# Point mutations in a minibinder against a NifU N-terminal domain protein

The target is the NIF system FeS cluster assembly NifU N-terminal domain-containing protein.

Target sequence: MGEYTDKAKDHFMNPRNVGKVDDPDGMADVSSMACGDALKLTFRVDEHERIIDAKCEVAGCVSSIASASALTEIIKGLTIEEAMNITDRHIADYLGGLPPGKTHASAMSQEALEKAIEWYKKAFSL

Starting binder sequence: SMFMEAKAKIQNILTGNESFDVAKREVEKLEKEYDPDMILWVLRELVNKNAGDDEMIKKIIWIVS

Backbone model:
Amino acid sequence: MGEYTDKAKDHFMNPRNVGKVDDPDGMADVSSMACGDALKLTFRVDEHERIIDAKCEVAGCVSSIASASALTEIIKGLTIEEAMNITDRHIADYLGGLPPGKTHASAMSQEALEKAIEWYKKAFSL
Amino acid sequence: SMFMEAKAKIQNILTGNESFDVAKREVEKLEKEYDPDMILWVLRELVNKNAGDDEMIKKIIWIVS
Repeated sequence: MGEYTDKAKDHFMNPRNVGKVDDPDGMADVSSMACGDALKLTFRVDEHERIIDAKCEVAGCVSSIASASALTEIIKGLTIEEAMNITDRHIADYLGGLPPGKTHASAMSQEALEKAIEWYKKAFSL
Repeated sequence: SMFMEAKAKIQNILTGNESFDVAKREVEKLEKEYDPDMILWVLRELVNKNAGDDEMIKKIIWIVS
């Protein structure tokens, strides 16, 4: 179906961690100019700054839904320090790659992560 | 709408007496007429609509794979 991998199609068909984390420790709301998508990422950490819950709300295309689903699975269990090293390529590679012309989706997800971590650091003086 | 048109065609394929592999190939042929992303959106909607019909869901997942 298109040039999506089986894993990317699975994350579109059955997206993980859909929704909003209540009283989040990190939050970001980003949009993509390329396809008009919007993504809201929320997460909560434990006392060791490990991400214990992460959720996304996405209004967008197949690749954006799949990338946001992948992002939430990648960062759960990571510390903030570890999550700072997650790139758009890590997100795309987790899905086994994205089709040509669809790679902006993983970039949007990485931007949301970066901004949510920035929000966390400002709120908790990191 | 093109979405509703594609959905009707895919529903007809799914309810036919064809094997999972034949159904998959018939849906793949629709990529000549419709955006593959639209076909994925239709298949996702049909999974949700057929909650509780395990055999239909398995067929749809096979087609997606």

All the structures and binding effects described here are computed predictions, and none has been measured.

1. Mutating the binder's arginine 44 to phenylalanine, in helix 3, sends computed binding sharply down. Arg44 lies against target Phe12 and Met13 and hydrogen-bonds to the Phe12 backbone, whereas the variant cannot be placed reliably on the target. A phenyl ring might suit those hydrophobic neighbours, but it cannot supply the hydrogen bond, which may be the important loss. The starting design remains the parent sequence.

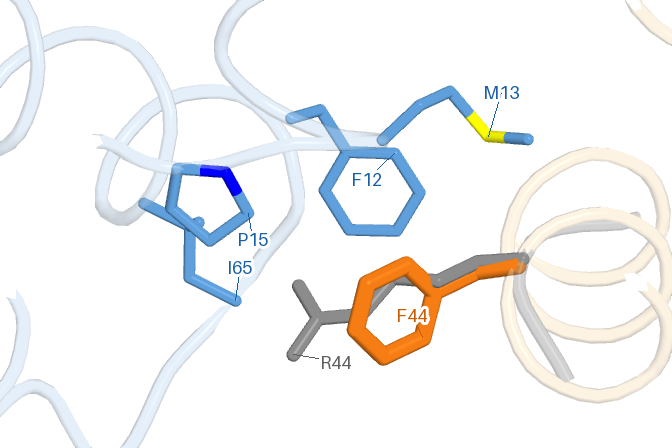
Arginine 44 to phenylalanine, overlaid on the parent's pose, with the old side chain in gray, the new one in orange and target Phe12, Met13, Pro15 and Ile65 in blue. Here and below, any dashes link polar atoms that lie close in one sampled model; the discussion ignores those that don't recur across predictions.

2. Changing valine 47 to lysine, also in helix 3, sends computed binding sharply up. The short valine only grazes target Met13, while lysine packs against it and hydrogen-bonds to Asn14 in the adjoining target loop. Lysine probably suits this spot because its methylenes can cover the methionine while its amino group reaches a polar partner. This variant becomes the parent sequence.

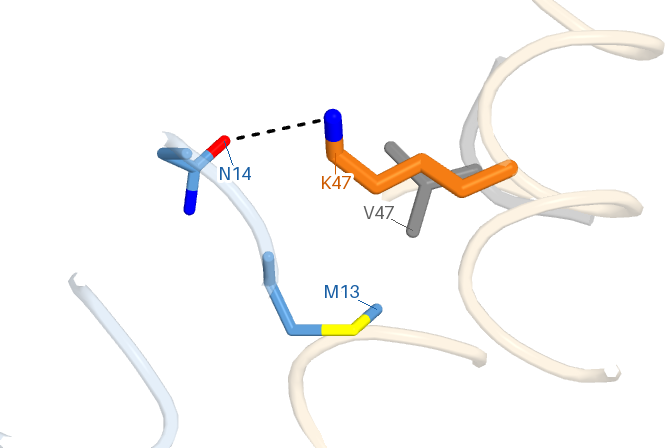
Valine 47 to lysine, beside target Met13 and Asn14.

3. With arginine 44 to methionine, the modelled interface deteriorates badly. No dependable binding mode emerges, so there are no new contacts to compare. Methionine could in principle mimic the arginine's aliphatic stem against target Phe12 and Met13, which suggests that a flexible, greasy chain is not enough without the polar head. Arg44 stays.

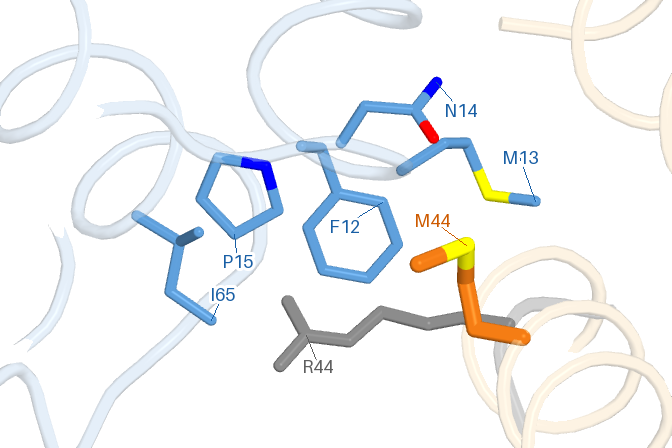
Arginine 44 to methionine, superimposed on the parent's pose near target Phe12, Met13, Asn14, Pro15 and Ile65.

4. The mutation of aspartate 37 to isoleucine, early in helix 3, lowers computed binding steeply. Asp37 forms a salt bridge with target Lys102, hydrogen-bonds to Tyr4, and rests against Tyr4 and Val62. Isoleucine can make neither polar interaction, a likely reason why the variant's position on the target becomes uncertain. The parent sequence keeps Asp37.

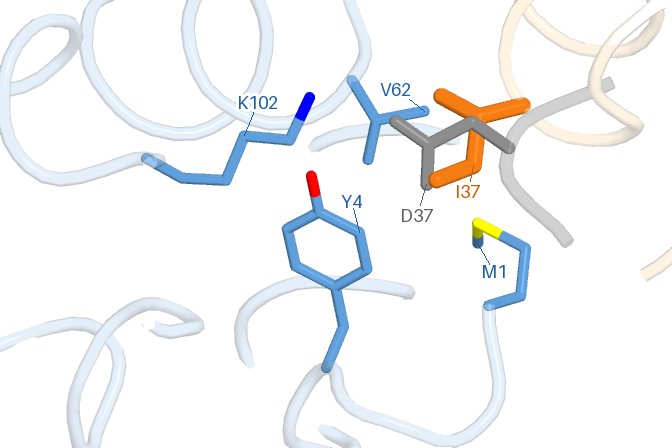
Aspartate 37 to isoleucine, among target Met1, Tyr4, Val62 and Lys102.

5. Taking aspartate 37 to glycine brings computed binding far down, and the variant is dropped. The model finds no convincing arrangement for the complex. Glycine cannot crowd its neighbours, so the result points to the missing carboxylate and its links to target Tyr4 and Lys102, although glycine may also loosen the helix.

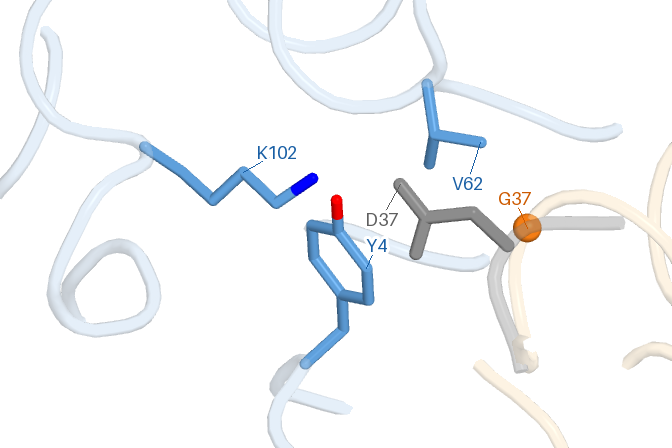
Aspartate 37 to glycine, laid onto the parent's pose with target Tyr4, Val62 and Lys102.

6. When the mutation is arginine 44 to proline, the modelled interface deteriorates severely. The arginine's hold on target Phe12 and Met13 gives way to a poorly defined complex. Besides removing the guanidinium, proline lacks a backbone amide hydrogen and probably distorts the middle of helix 3. The parent sequence is unchanged.

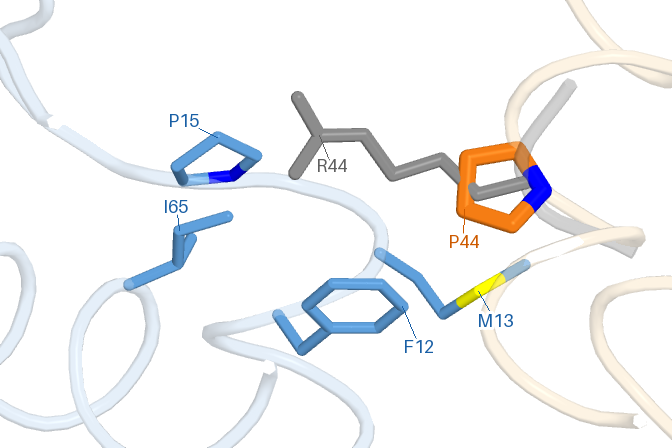
Arginine 44 to proline, overlaid on the parent's pose beside target Phe12, Met13, Pro15 and Ile65.

7. Mutating lysine 47 to serine makes computed binding go down. Serine loses the hydrogen bond to target Asn14 and, like the original valine, hardly reaches Met13. Polarity alone seems insufficient here, since the side chain also needs the length to cross the gap. Lys47 is retained.

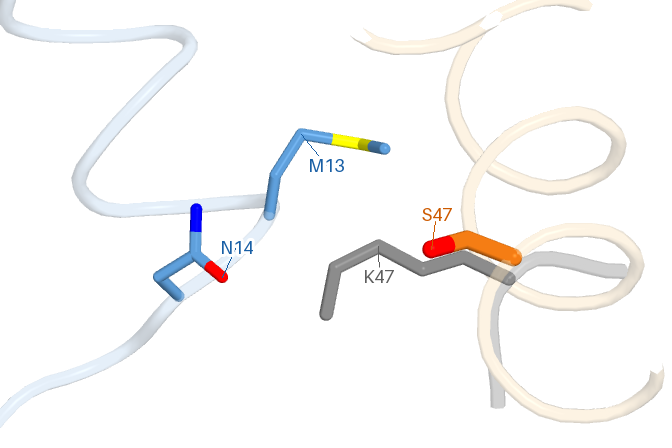
Lysine 47 to serine, with target Met13 and Asn14.

8. With proline 36 to valine, at the start of helix 3, the modelled interface improves. In the parent sequence, proline only brushes target Met1, whereas valine sits against Met1, Gly2 and Tyr4. Its branched hydrophobic side chain appears to give the target's N-terminal segment a better surface to settle on. Val36 is carried forward alongside Lys47.

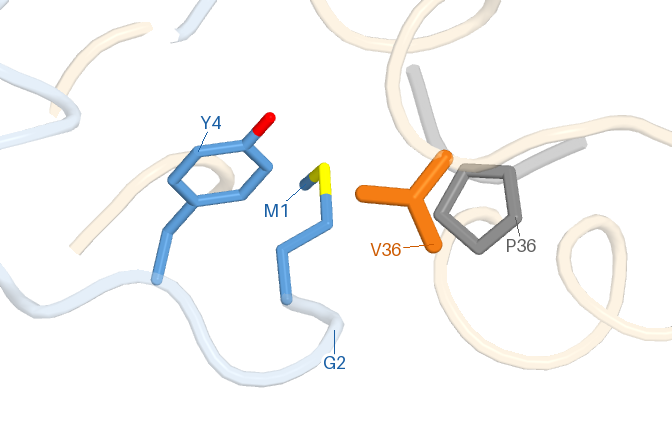
Proline 36 to valine, next to target Met1, Gly2 and Tyr4.

9. Changing serine 65 to tryptophan, at the binder's C-terminus, drives computed binding far down. Serine makes only glancing contact with target Asp6 and Lys9. Tryptophan hydrogen-bonds to the target's Asp6 backbone and lies against Asp6, Asp10 and Met13, so the contacts alone do not explain the loss. One possibility is that the bulky ring shields acidic side chains from water without compensating their charge. Ser65 stays.

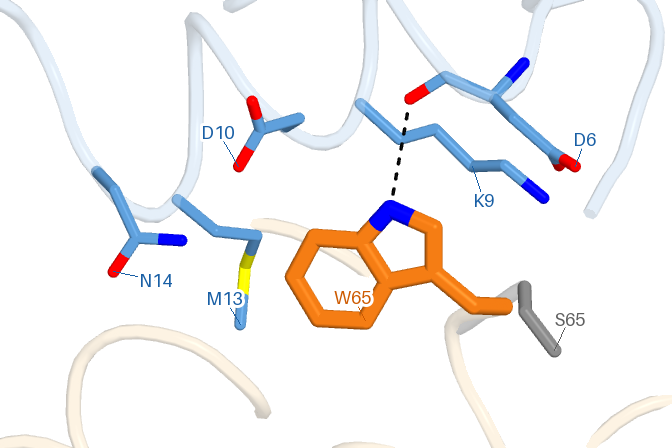
Serine 65 to tryptophan, alongside target Asp6, Lys9, Asp10, Met13 and Asn14.

10. The mutation of isoleucine 60 to threonine, in helix 4, leaves computed binding essentially level. Both side chains merely skim target Met13, so trading a hydrophobic residue for a smaller, more polar one apparently matters little at this fringe of the interface. The parent sequence keeps Ile60.

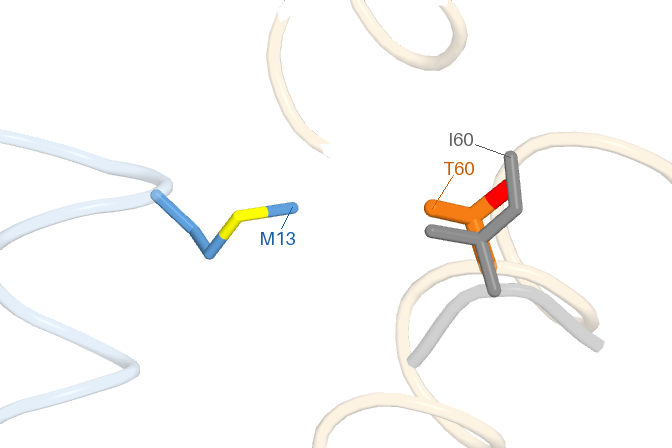
Isoleucine 60 to threonine, near target Met13.

11. On changing leucine 40 to phenylalanine, in helix 3, the modelled interface deteriorates markedly. Leu40 sits at the heart of the site, among target Met1, Tyr4, Lys9, Phe12 and Val62. Phenylalanine touches the same residues, so no lost partner accounts for the result. Shape is the likelier cause, with a larger, flat ring fitting poorly in a space that suits branched leucine. Leu40 is kept.

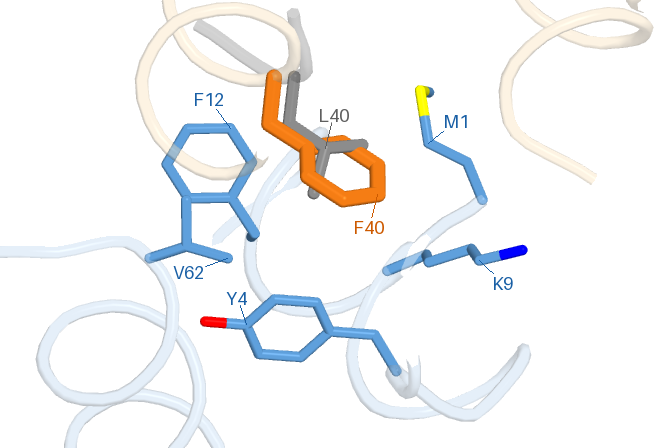
Leucine 40 to phenylalanine, among target Met1, Tyr4, Lys9, Phe12 and Val62.

12. Taking arginine 44 to leucine pulls computed binding steeply down, and the variant is set aside. Its orientation on the target is unresolved. Leucine is comfortable in a helix and chemically compatible with target Phe12 and Met13, so the missing guanidinium and its backbone hydrogen bond are again the plausible explanation.

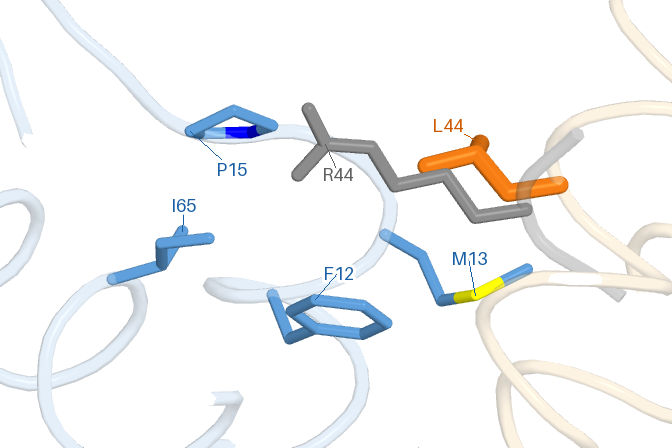
Arginine 44 to leucine, superimposed on the parent's pose with target Phe12, Met13, Pro15 and Ile65.

13. With arginine 44 to aspartate, computed binding falls a long way, and no trustworthy complex is predicted. Aspartate is polar, but it is short, oppositely charged and unable to donate a hydrogen bond to the backbone of target Phe12. The position seems to need reach and a donor together, and Arg44 remains.

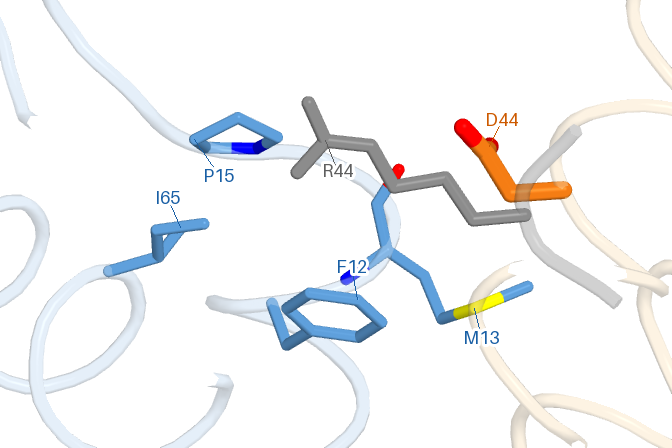
Arginine 44 to aspartate, laid onto the parent's pose near target Phe12, Met13, Pro15 and Ile65.

14. Mutating isoleucine 61 to methionine, in helix 4, improves the modelled interface. Isoleucine has no consistent contact with the target, but methionine reaches target Met13. The longer, unbranched chain presumably adds to the cover that binder Arg44, Lys47 and Val64 already give this hydrophobic residue. Met61 joins the parent sequence.

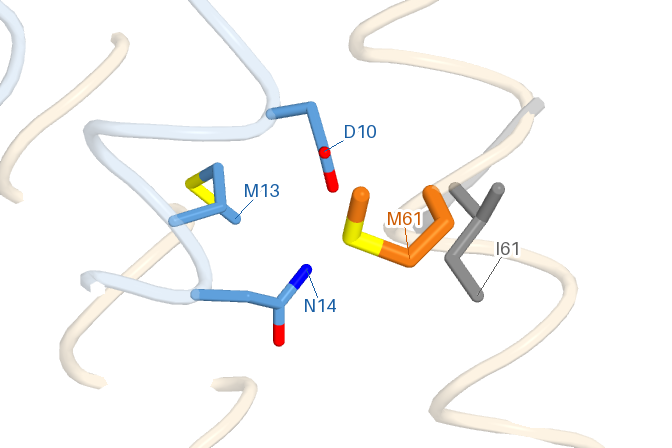
Isoleucine 61 to methionine, beside target Asp10, Met13 and Asn14.

15. For aspartate 37 to methionine, the modelled interface deteriorates heavily. As with isoleucine and glycine, the binder has no well-defined place on the target. Branched, minimal and flexible replacements all fare poorly, which argues that the carboxylate's pairing with target Lys102 and Tyr4 is what counts. Asp37 is retained.

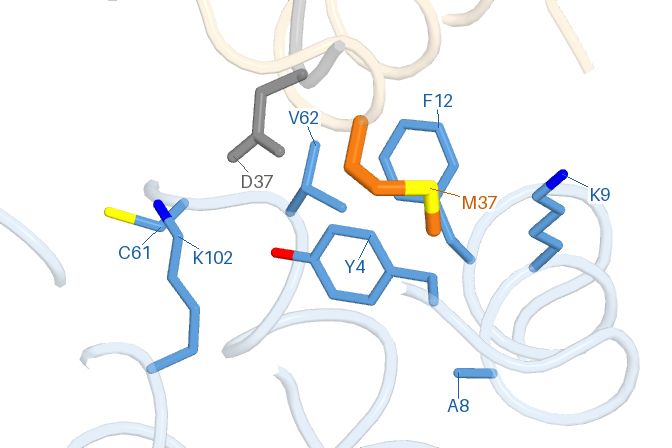
Aspartate 37 to methionine, with target residues including Tyr4, Phe12, Val62 and Lys102.

16. Arginine 44 to phenylalanine, now made in a parent sequence carrying Val36, Lys47 and Met61, sends computed binding sharply down. As in variant 1, the complex cannot be modelled with confidence. The contacts gained elsewhere apparently cannot make up for the arginine's grip on target Phe12 and Met13, and the mutation is not kept.

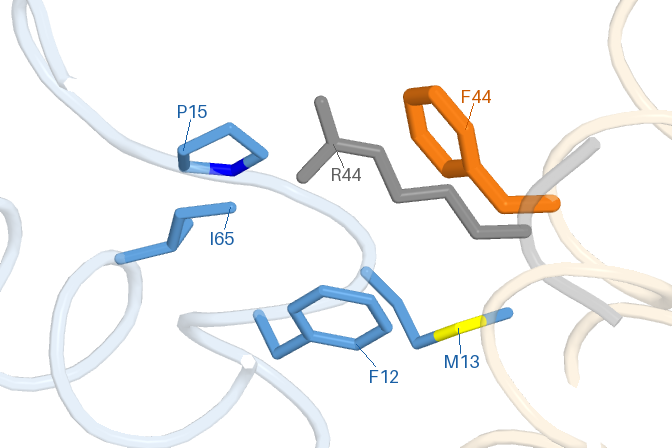
Arginine 44 to phenylalanine, overlaid on the current parent's pose with target Phe12, Met13, Pro15 and Ile65.

17. Changing tryptophan 41 to methionine, in helix 3, greatly lowers computed binding. The indole spans target Phe12 and Ile65, while methionine reaches only Phe12. Contacts also shift elsewhere. Binder Met61 gains packing and a backbone hydrogen bond with target Lys9, and binder Ser65 meets target Glu3. Meanwhile, binder Glu31 loses its hydrogen bond to the target's Gly2 backbone, and binder Val36 lets go of target Met1 and Gly2. The broad ring may therefore help set how the whole binder sits, and Trp41 stays.

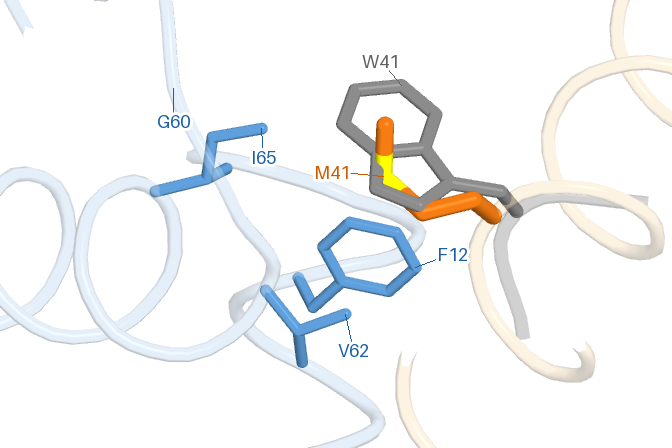
Tryptophan 41 to methionine, near target Phe12, Gly60, Val62 and Ile65.

The best design is variant 14, which combines proline 36 to valine, valine 47 to lysine and isoleucine 61 to methionine. Its computed binding is far above that of the starting design, and its interface is predicted with confidence.

Final binder sequence: SMFMEAKAKIQNILTGNESFDVAKREVEKLEKEYDVDMILWVLRELKNKNAGDDEMIKKIMWIVS

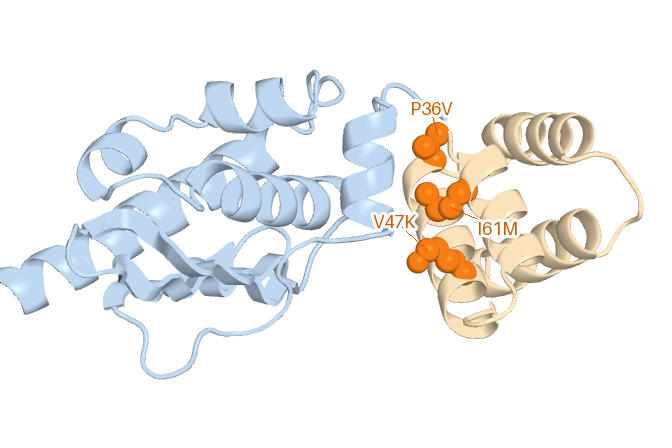
The whole final complex, with the target in pale blue, the binder in pale orange and the side chains that differ from the start as orange spheres.

Against this target, the predictions favor a binder whose helix 3 sets a hydrophobic centre between polar anchors. Position 37 wants a carboxylate for target Lys102 and Tyr4, and position 44 wants arginine, which can both lie along target Phe12 and Met13 and donate a hydrogen bond to the backbone. Between them, leucine is preferred to phenylalanine at 40, and a broad aromatic at 41 bridges target Phe12 and Ile65.

Around that core, the models favor side chains that reach nearby surface: valine at 36 for the target's N-terminus, a long hydrogen-bond donor such as lysine at 47 for target Met13 and Asn14, and a flexible hydrophobe such as methionine at 61 for Met13. Binder Glu31, Ile39, Leu43 and Val64 also make contact, though no variant tests them, and position 60 tolerates threonine. The changes to avoid are replacing either anchor, shortening 47, shrinking 41, and putting a bulky ring at 40 or 65, where computed binding falls even though contacts are kept or added.